The target is the chaperone TorD from Georgenia, which is involved in maturation of the molybdoenzyme TorA: MTQQVLGRSRAVGEAVAAVARAVGTPGPRSFADLHTVSWPVHDAESLRGAALLAESRLSAERPERLLVDHHRLFVGDAHRPPVAPPAPPATSGHALAGLLGRVGIAGPPDLAAALHAYAVLLEAPHEHGAARHELVHDHLLTWGTRCLSRAQLGAQSFCYQGVATLGLGLLRYAAAG

The starting design was a 72-residue minibinder: DKDYTEAEQEQIFEEFLAAAAAYQASVGSDGNLNLSDAELDDLVKTPDFKAWYAKHGDFYKQWEREYYYLDR

The two are predicted to dock like this:
């Protein structure tokens, strides 16, 4: 029993970390991770997300499309904001930065960092209940879900449609536990 | 294959995005990098992209290997 619970938390953590890397730092390893992790979510919408990731590989989606889509969705530029801004609303940024500091996560307090922190907290699920609860309920299920929903609707690549769809599935899993 | 640091990947991407932005400017687009497949085909023929590829082709080739050939 205990090993099965830890096995599921590790599988979820690895999947969340893969989404975090794709949102934050796209590259060969982050995209490879999307296809090597086990996706522990199997509702109909999550299965569609997995199919979208598979289509990205089967159609040999171009690296330049993935880089352009990442930039368009999450980074933007001076003239056009990102389609799916990964920054917390101003009212949440300070609290998230504090939480990230307690978890030991460096860098800007954005969705990638929040997902990374969640993956870290899942490595020891019995020890971090309060921090995990705060992260999920104050950040991931609010502005985090909003970001992934905007990415799901706005993505042009099969890869980022799949990542966003599976990310939302992982957040539904987090909400249920 | 190389283990790229986050800083190295960010620099490679910033240079690529500069090439993509230059392409969009050259075709009179207002630019949000919403590029079709046909536009991506044109981008990769530009001198700016070719310079990027000459500098970072190993990164690009590693990406192709790691992303497209994982499932056996």
């Amino acid at each position: 029993m205990t090993q099965q619970v830890l096995g599921r938390s590790r599988a979820v953590g690895e999947a969340v970390a893969a989404v975090a890397r794709a949102v934050g730092t796209p590259g060969p390893r982050s995209f490879a991770d999307l296809h090597t992790v086990s996706w522990p979510v199997h509702d109909a919408e999550s299965l569609r997300g997995a199919a979208l990731l598979a289509e990205s590989r089967l159609s040999a989606e171009r690296p330049e499309r993935l880089l352009v889509d990442h930039h368009r969705l999450f980074v933007g530029d001076a003239h056009r904001p990102p389609v799916a801004p990964p920054a917390p609303p101003a009212t949440s940024g300070h609290a998230l930065a504090g939480l990230l500091g307690r978890v030991g996560i460096a860098g800007p307090p954005d969705l990638a960092a929040a997902l990374h922190a969640y993956a870290v907290l899942l490595e020891a699920p019995h020890e971090h209940g309060a921090a995990r609860h705060e992260l999920v309920h104050d950040h991931l299920l609010t502005w985090g879900t909003r970001c992934l929903s905007r990415a799901q609707l706005g993505a042009q690549s099969f890869c980022y449609q799949g990542v966003a769809t599976l990310g939302l599935g992982l957040l539904r899993y987090a909400a249920a536990g | 294959d190389k283990d790229y640091t986050e800083a190295e990947q960010e620099q490679i991407f910033e240079e690529f995005l500069a090439a993509a932005a230059a392409y969009q400017a050259s075709v009179g687009s207002d630019g949000n990098l919403n590029l079709s497949d046909a536009e991506l085909d044109d981008l990769v023929k530009t001198p700016d992209f070719k310079a990027w590829y000459a500098k970072h082709g190993d990164f690009y080739k590693q990406w192709e290997r790691e992303y497209y050939y994982l499932d056996r």

The site centres on the target helix from Pro63 to Arg72, where nonpolar Pro63, Leu66, Leu67 and Val68 lie among charged residues such as Glu64 and Arg65. Alongside are a loop carrying Thr25, Pro26, Gly27, Pro28 and Phe31, the stretch from Ser56 to Arg62, and Arg80 on another loop. All structures and binding outcomes here were computed, and none has been measured.

## Mutant 1: p.Leu70Val

This substitution shortened a loop residue near the binder's C terminus. Leu70 had no assignable partners, because the starting design could not be placed reliably on the target. The change was predicted to be neutral. The mutant's placement was just as uncertain, and the starting design was retained.

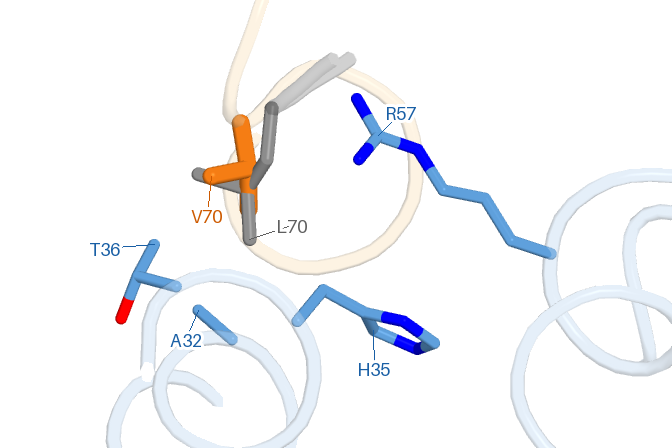
The p.Leu70Val site, with the old side chain in gray, the new one in orange, and target Ala32, His35, Thr36 and Arg57 in blue. In every panel, a dashed line is a polar contact in that particular model; the text counts only contacts that most of the models share.

## Mutant 2: p.Gln9Asn

Gln9, in binder helix 1 and likewise without defined partners, lost one methylene while keeping its amide. The modelled interface improved, making this the best design so far. Asn9 hydrogen-bonded to the backbone of target Thr25 and rested against Pro26. A shorter, less flexible amide may have been easier to position against that loop.

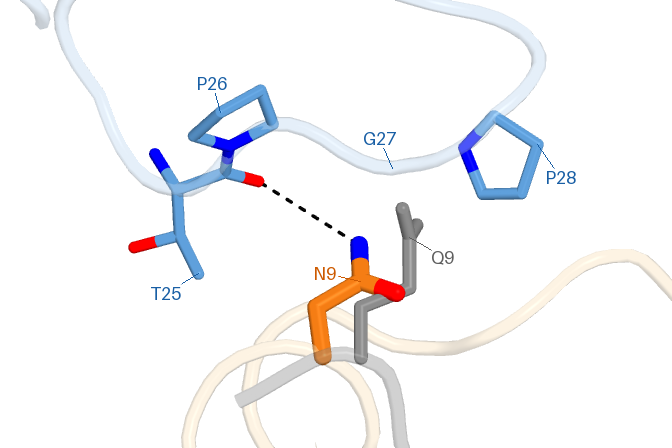
Binder p.Gln9Asn beside target Thr25, Pro26, Gly27 and Pro28.

## Mutant 3: p.Glu66Asp

Glu66 in binder helix 3 lay against target Pro28 and hydrogen-bonded to the backbone of Arg29. Shortening it to aspartate gave a predicted loss, and the binder no longer had a dependable placement. Since the charge was unchanged, reach was probably what mattered.

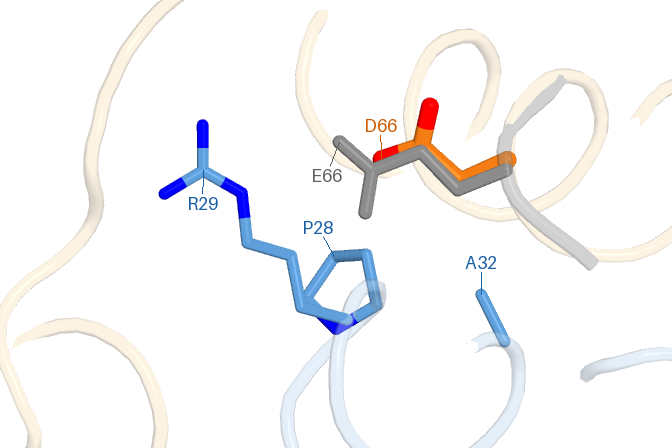
Binder p.Glu66Asp with target Pro28, Arg29 and Ala32.

## Mutant 4: p.Asn9His

Histidine replaced binder Asn9, the partner of target Thr25 and Pro26. The modelled interface deteriorated sharply, leaving no credible binding arrangement. Both glutamine and histidine fared worse than asparagine here, suggesting that the position needed a compact hydrogen-bonding group with a particular geometry.

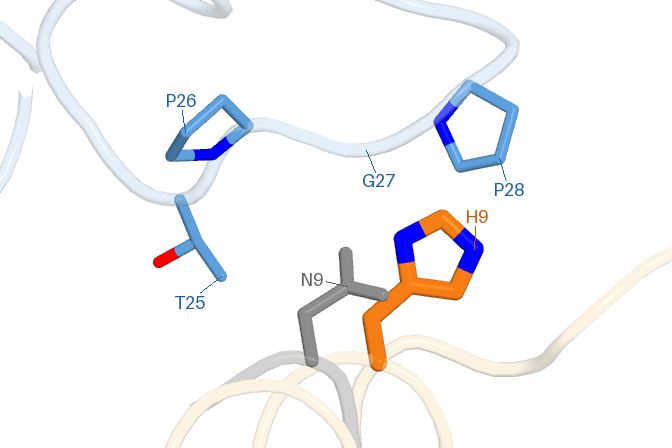
Binder p.Asn9His next to the target loop from Thr25 to Pro28.

## Mutant 5: p.Tyr4Ile, p.Phe13Trp and p.Tyr68Val

Three binder aromatics changed together. Loop residue Tyr4 had grazed target Pro28, Phe13 in helix 1 had contacted target Pro26 and Leu67, and Tyr68 in helix 3 had leaned on target Ala60 while hydrogen-bonding to the Ala60 and Glu61 backbones. The combination was predicted to be deleterious, and no new contacts could be trusted. A valine side chain cannot make those hydrogen bonds, and tryptophan may have crowded position 13, but the effects were not separable.

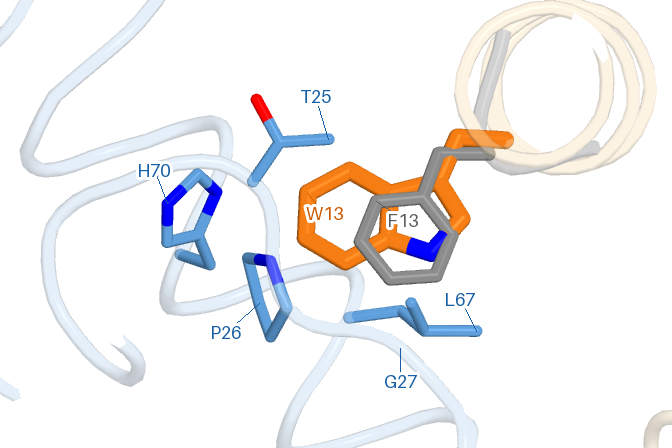
Binder p.Phe13Trp among target Thr25, Pro26, Gly27, Leu67 and His70.

## Mutant 6: p.Asp30Tyr

Binder loop residue Asp30, which formed a salt bridge with target Arg80, became tyrosine. A predicted loss followed, with the binder's position unresolved. Removing the charge that paired with the arginine was a plausible cause, as was the added bulk.

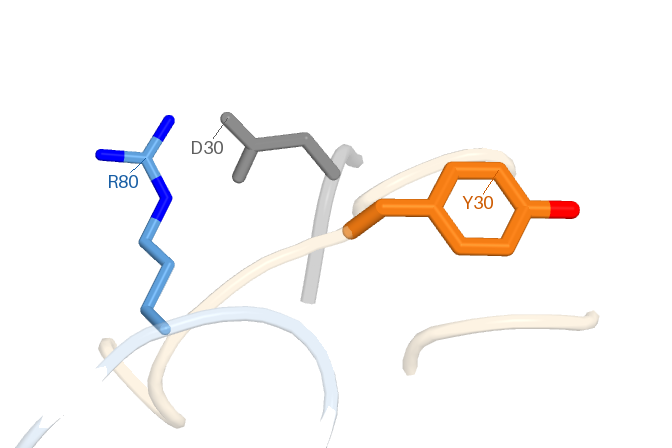
Binder p.Asp30Tyr and target Arg80.

## Mutant 7: p.Arg72Trp

The binder's terminal Arg72 only brushed target Arg57. With tryptophan in its place, the modelled interface deteriorated. The new ring found no consistent partner on the target, and so little contact was lost that the contacts did not explain the result.

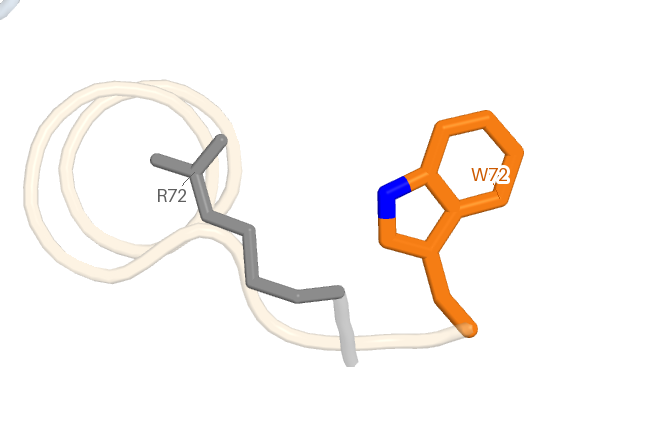
Binder p.Arg72Trp, with the old binder overlaid on the new pose and no target residue near enough to draw.

## Mutant 8: p.Tyr60Trp

Tyr60 in binder helix 3 sat against target Pro63 and hydrogen-bonded to target Glu64. Tryptophan was predicted to be deleterious, and the complex became poorly defined. The larger indole may have fitted badly against the start of the target helix.

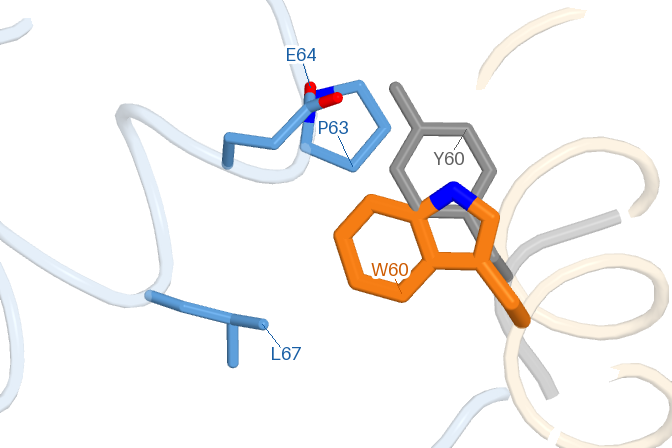
Binder p.Tyr60Trp with target Pro63, Glu64 and Leu67.

## Mutant 9: p.Leu40Asp

Aspartate replaced Leu40 in binder helix 2, which had nestled against target Arg62, Glu64 and Arg65. The result was a predicted loss, without a reliable docking geometry. Charged side chains have hydrocarbon stems that leucine can cover. Aspartate probably gave up that packing and may also have repelled target Glu64.

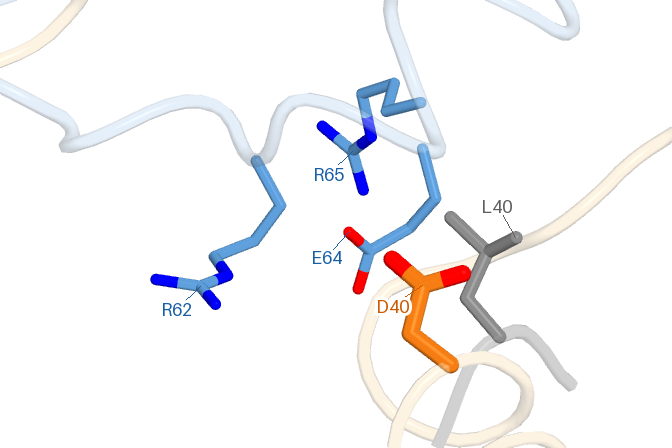
Binder p.Leu40Asp beside target Arg62, Glu64 and Arg65.

## Mutant 10: p.Asp30Ser, p.Leu35Lys and p.Tyr69Met

These substitutions all fell in binder loops. Asp30 had paired with target Arg80, Leu35 had hydrogen-bonded through its backbone to target Arg65, and Tyr69 had touched target Arg57. The modelled interface deteriorated, and the binder could not be positioned with confidence. The missing carboxylate or a lysine near target Arg65 could have contributed, though neither was isolated.

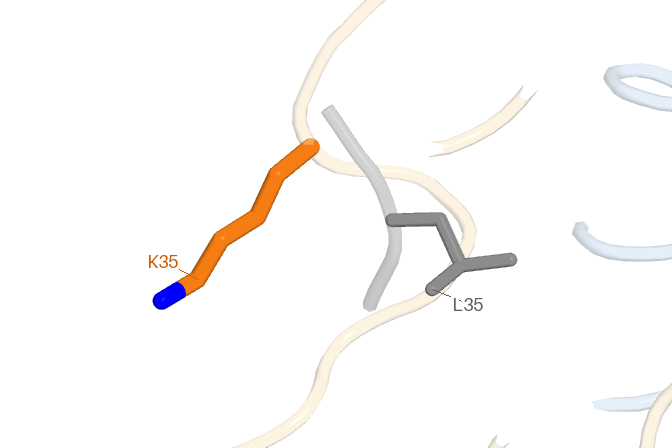
Binder p.Leu35Lys, with no target residue close enough to show.

## Mutant 11: p.Leu17Ile and p.Asp41Leu

Leu17 in binder helix 1 contacted target His71, while Asp41 in helix 2 made a salt bridge with target Arg62. Changing both produced a large predicted gain, and they joined Asn9 in the best design so far.

Ile17 still met target His71, whereas Leu41 had no persistent partner. Target Arg62 lost its contact with binder Leu40 and now paired with binder Glu64, and binder Tyr67 gained packing and a backbone hydrogen bond to target Arg57. The benefit may therefore have come indirectly through helix 3, although this mutant could not assign it to either substitution.

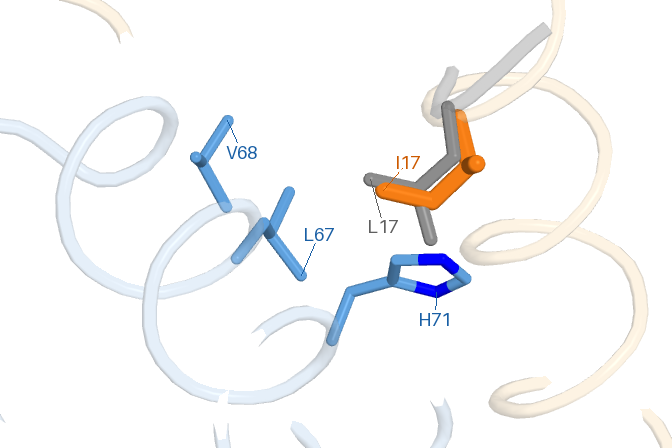
Binder p.Leu17Ile with target Leu67, Val68 and His71.

## Mutant 12: p.Phe13Val

Binder Phe13, spanning target Pro26 and Leu67, was reduced to valine. This was predicted to be beneficial and was carried forward. Val13 kept only the Leu67 contact, and binder Glu6 stopped packing against target Thr25, but binder Leu40 reached target Val68 and binder Trp63 reached target Gly27. Less bulk may have let the neighbouring surfaces settle closer.

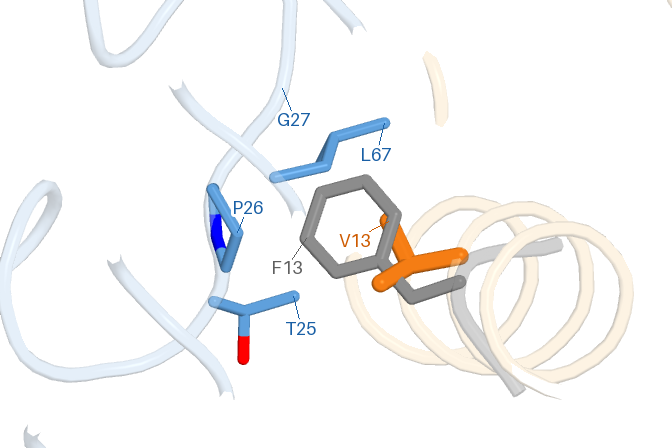
Binder p.Phe13Val near target Thr25, Pro26, Gly27 and Leu67.

## Mutant 13: p.Tyr60Phe

This substitution removed the hydroxyl from binder Tyr60, which lay against target Pro63 and Glu64 and hydrogen-bonded to the latter. The prediction was essentially unchanged, so tyrosine stayed.

Phe60 lost the hydrogen bond but kept the packing and added target Leu67. Binder Glu6 and Asn9 gained contacts at target Thr25 and Pro26, while binder Val44 left target Glu64. The hydroxyl thus seemed dispensable, which pointed to size or shape as tryptophan's earlier problem.

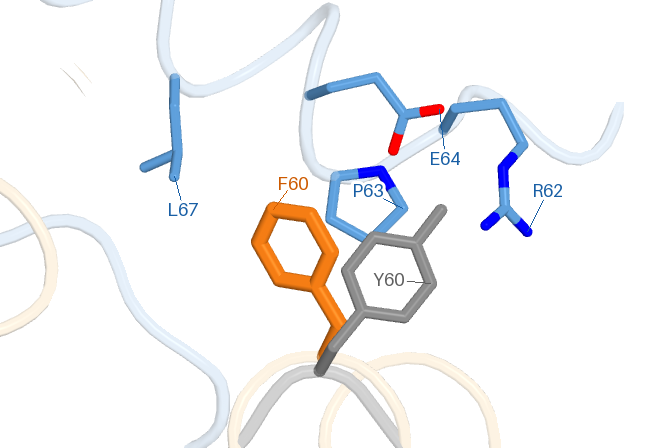
Binder p.Tyr60Phe with target Arg62, Pro63, Glu64 and Leu67.

## Mutant 14: p.Val13Asn, p.Asn32Asp and p.Trp63Phe

Binder Val13 had touched target Leu67, and loop residue Asn32 had touched target Arg80. Trp63 in binder helix 3 had covered target Gly27, Pro28, Phe31, Pro63, Leu66 and Leu67. Together the substitutions were predicted to be strongly deleterious, and no trustworthy complex emerged. Placing a polar amide against target Leu67 may have been costly, but the other two changes could have contributed.

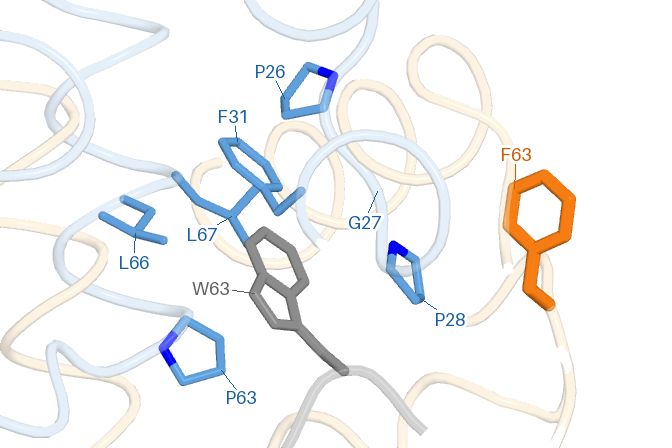
Binder p.Trp63Phe, with the mutant overlaid on the earlier design's pose, among target residues including Pro28, Phe31, Pro63 and Leu67.

## Mutant 15: p.Leu40Val and p.Phe59Glu

Binder Leu40 contacted target Glu64, Arg65 and Val68, and Phe59 in helix 3 lay over target Gly27 and Pro28. Replacing both brought a large predicted loss.

Val40 fell short of target Val68, and Glu59 scarcely reached target Pro28. Binder Tyr60, Gln62 and Trp63 also lost packing, although Asn9 and Asn32 gained hydrogen bonds to the target backbone. Reduced nonpolar coverage at either or both sites was the likely cause.

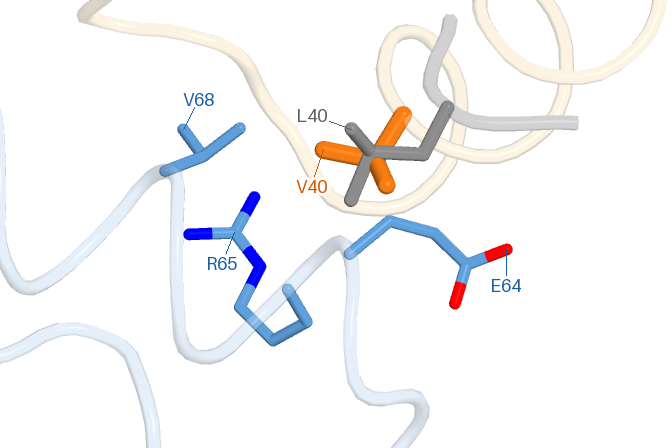
Binder p.Leu40Val with target Glu64, Arg65 and Val68.

## Mutant 16: p.Phe59Trp, p.Trp63Tyr and p.Tyr69Gly

Binder Phe59 and Trp63 shared target Gly27 and Pro28, with Trp63 extending to target Phe31, Pro63, Leu66 and Leu67. Binder Tyr69 by then had no stable target contact. The modelled interface improved, and all three substitutions entered the best design so far.

Trp59 kept its loop contacts and added target Leu67, Tyr63 retained target Gly27, Phe31, Pro63 and Leu67, and Gly69 remained unengaged. Binder Glu6, Glu64 and Tyr67 gained interactions with target Thr25, Pro63 and His35, respectively, while binder Asp3, Val13 and Leu40 lost theirs with target Arg29, Leu67 and Val68. Moving the largest ring one helical turn may have suited this surface, though an effect of the glycine could not be excluded.

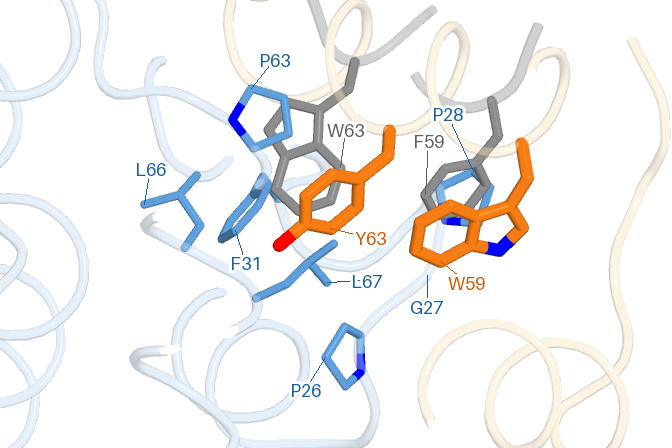
Binder p.Trp63Tyr and p.Phe59Trp with target residues including Gly27, Pro28, Phe31, Pro63 and Leu67.

## Mutant 17: p.Leu41Asp

Binder Leu41, now resting against target Arg62, reverted to aspartate. This was predicted to be neutral, and leucine was kept. Asp41 restored the salt bridge to Arg62, which binder Leu40 also touched again. Packing and charge pairing seemed interchangeable here, hinting that Ile17 had mattered more in mutant 11, albeit in a different background.

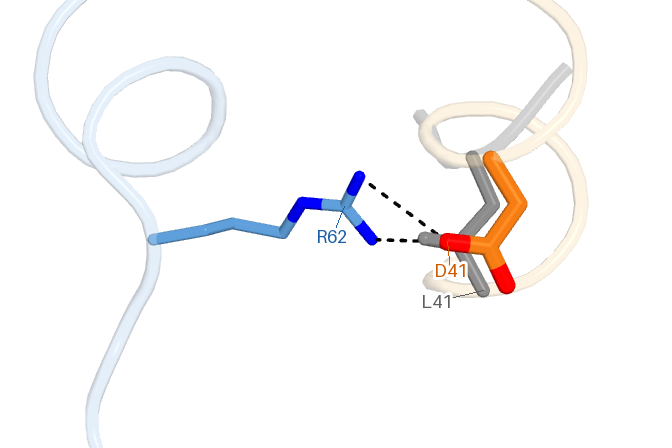
Binder p.Leu41Asp and target Arg62.

## Mutant 18: p.Tyr63Phe

Phenylalanine replaced binder Tyr63, which contacted target Gly27, Phe31, Pro63 and Leu67. There was no appreciable predicted gain or loss, so tyrosine remained.

Phe63 kept target Phe31 and Pro63 but traded Gly27 and Leu67 for Pro28 and Leu66. Binder Asp3 and Glu66 picked up target Arg29, and binder Tyr67 bonded to target His35 through its side chain instead of its backbone. The ring apparently mattered more than its hydroxyl, which also made Phe63 a less likely sole cause of the loss in mutant 14.

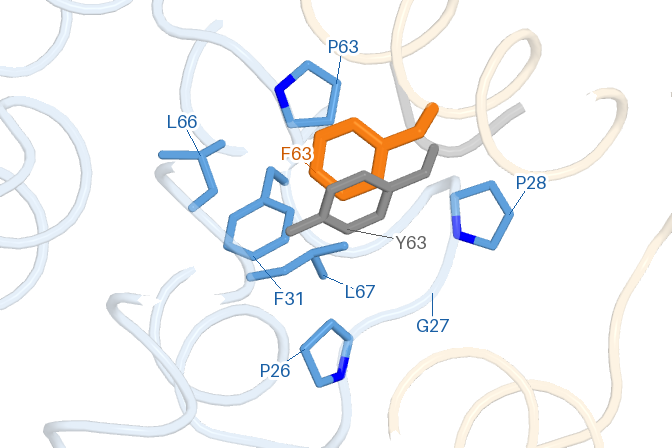
Binder p.Tyr63Phe with target residues including Pro28, Phe31, Pro63, Leu66 and Leu67.

## The best design and what the predictions favor

Mutant 16 was the best overall, with a large predicted gain over the start. It carried p.Gln9Asn, p.Phe13Val, p.Leu17Ile, p.Asp41Leu, p.Phe59Trp, p.Trp63Tyr and p.Tyr69Gly, and its interface was modelled with confidence.

Its sequence was: DKDYTEAENEQIVEEFIAAAAAYQASVGSDGNLNLSDAELLDLVKTPDFKAWYAKHGDWYKQYEREYYGLDR

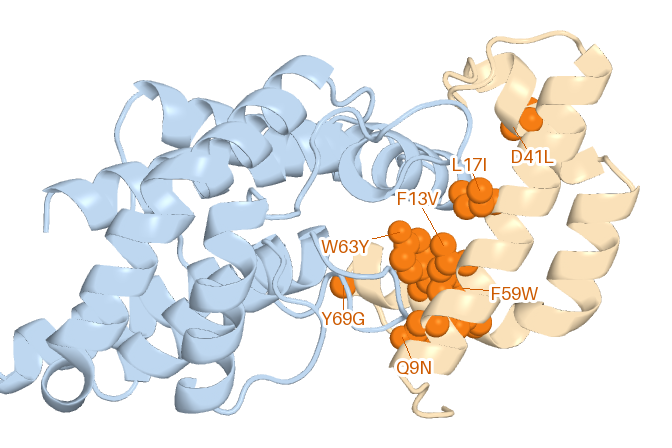
The whole final complex, with the target in pale blue, the binder in pale orange and side chains that differ from the start as orange spheres.

The predictions favor an aromatic face on binder helix 3, with Trp59, Tyr60 and Tyr63 covering the target surface formed by Gly27, Pro28, Phe31, Pro63 and Leu67. Tyrosine or phenylalanine serves at binder positions 60 and 63, and position 66 prefers glutamate's reach. Binder Tyr67 and Tyr68 extend the interface to target His35, Ser56, Arg57 and Ala60, although neither was varied alone.

On binder helix 1, they favor compact residues facing the target loop, namely asparagine at 9 and valine at 13, with Phe16 and Ile17 against the target helix. On helix 2, they favor leucine at 40 across target Glu64 and Arg65, beside the salt bridge from binder Asp37 to that arginine. Position 41 accepts either leucine or aspartate, and Asp30 appears worth keeping even though its salt bridge was absent from the final model.

The predictions argue against histidine at binder position 9, tyrosine at 30, tryptophan at 60 or 72, and aspartate at 40 or 66. Less certainly, since the evidence came from combined substitutions, they also disfavor a polar or very large residue at 13 and a negative charge at 59.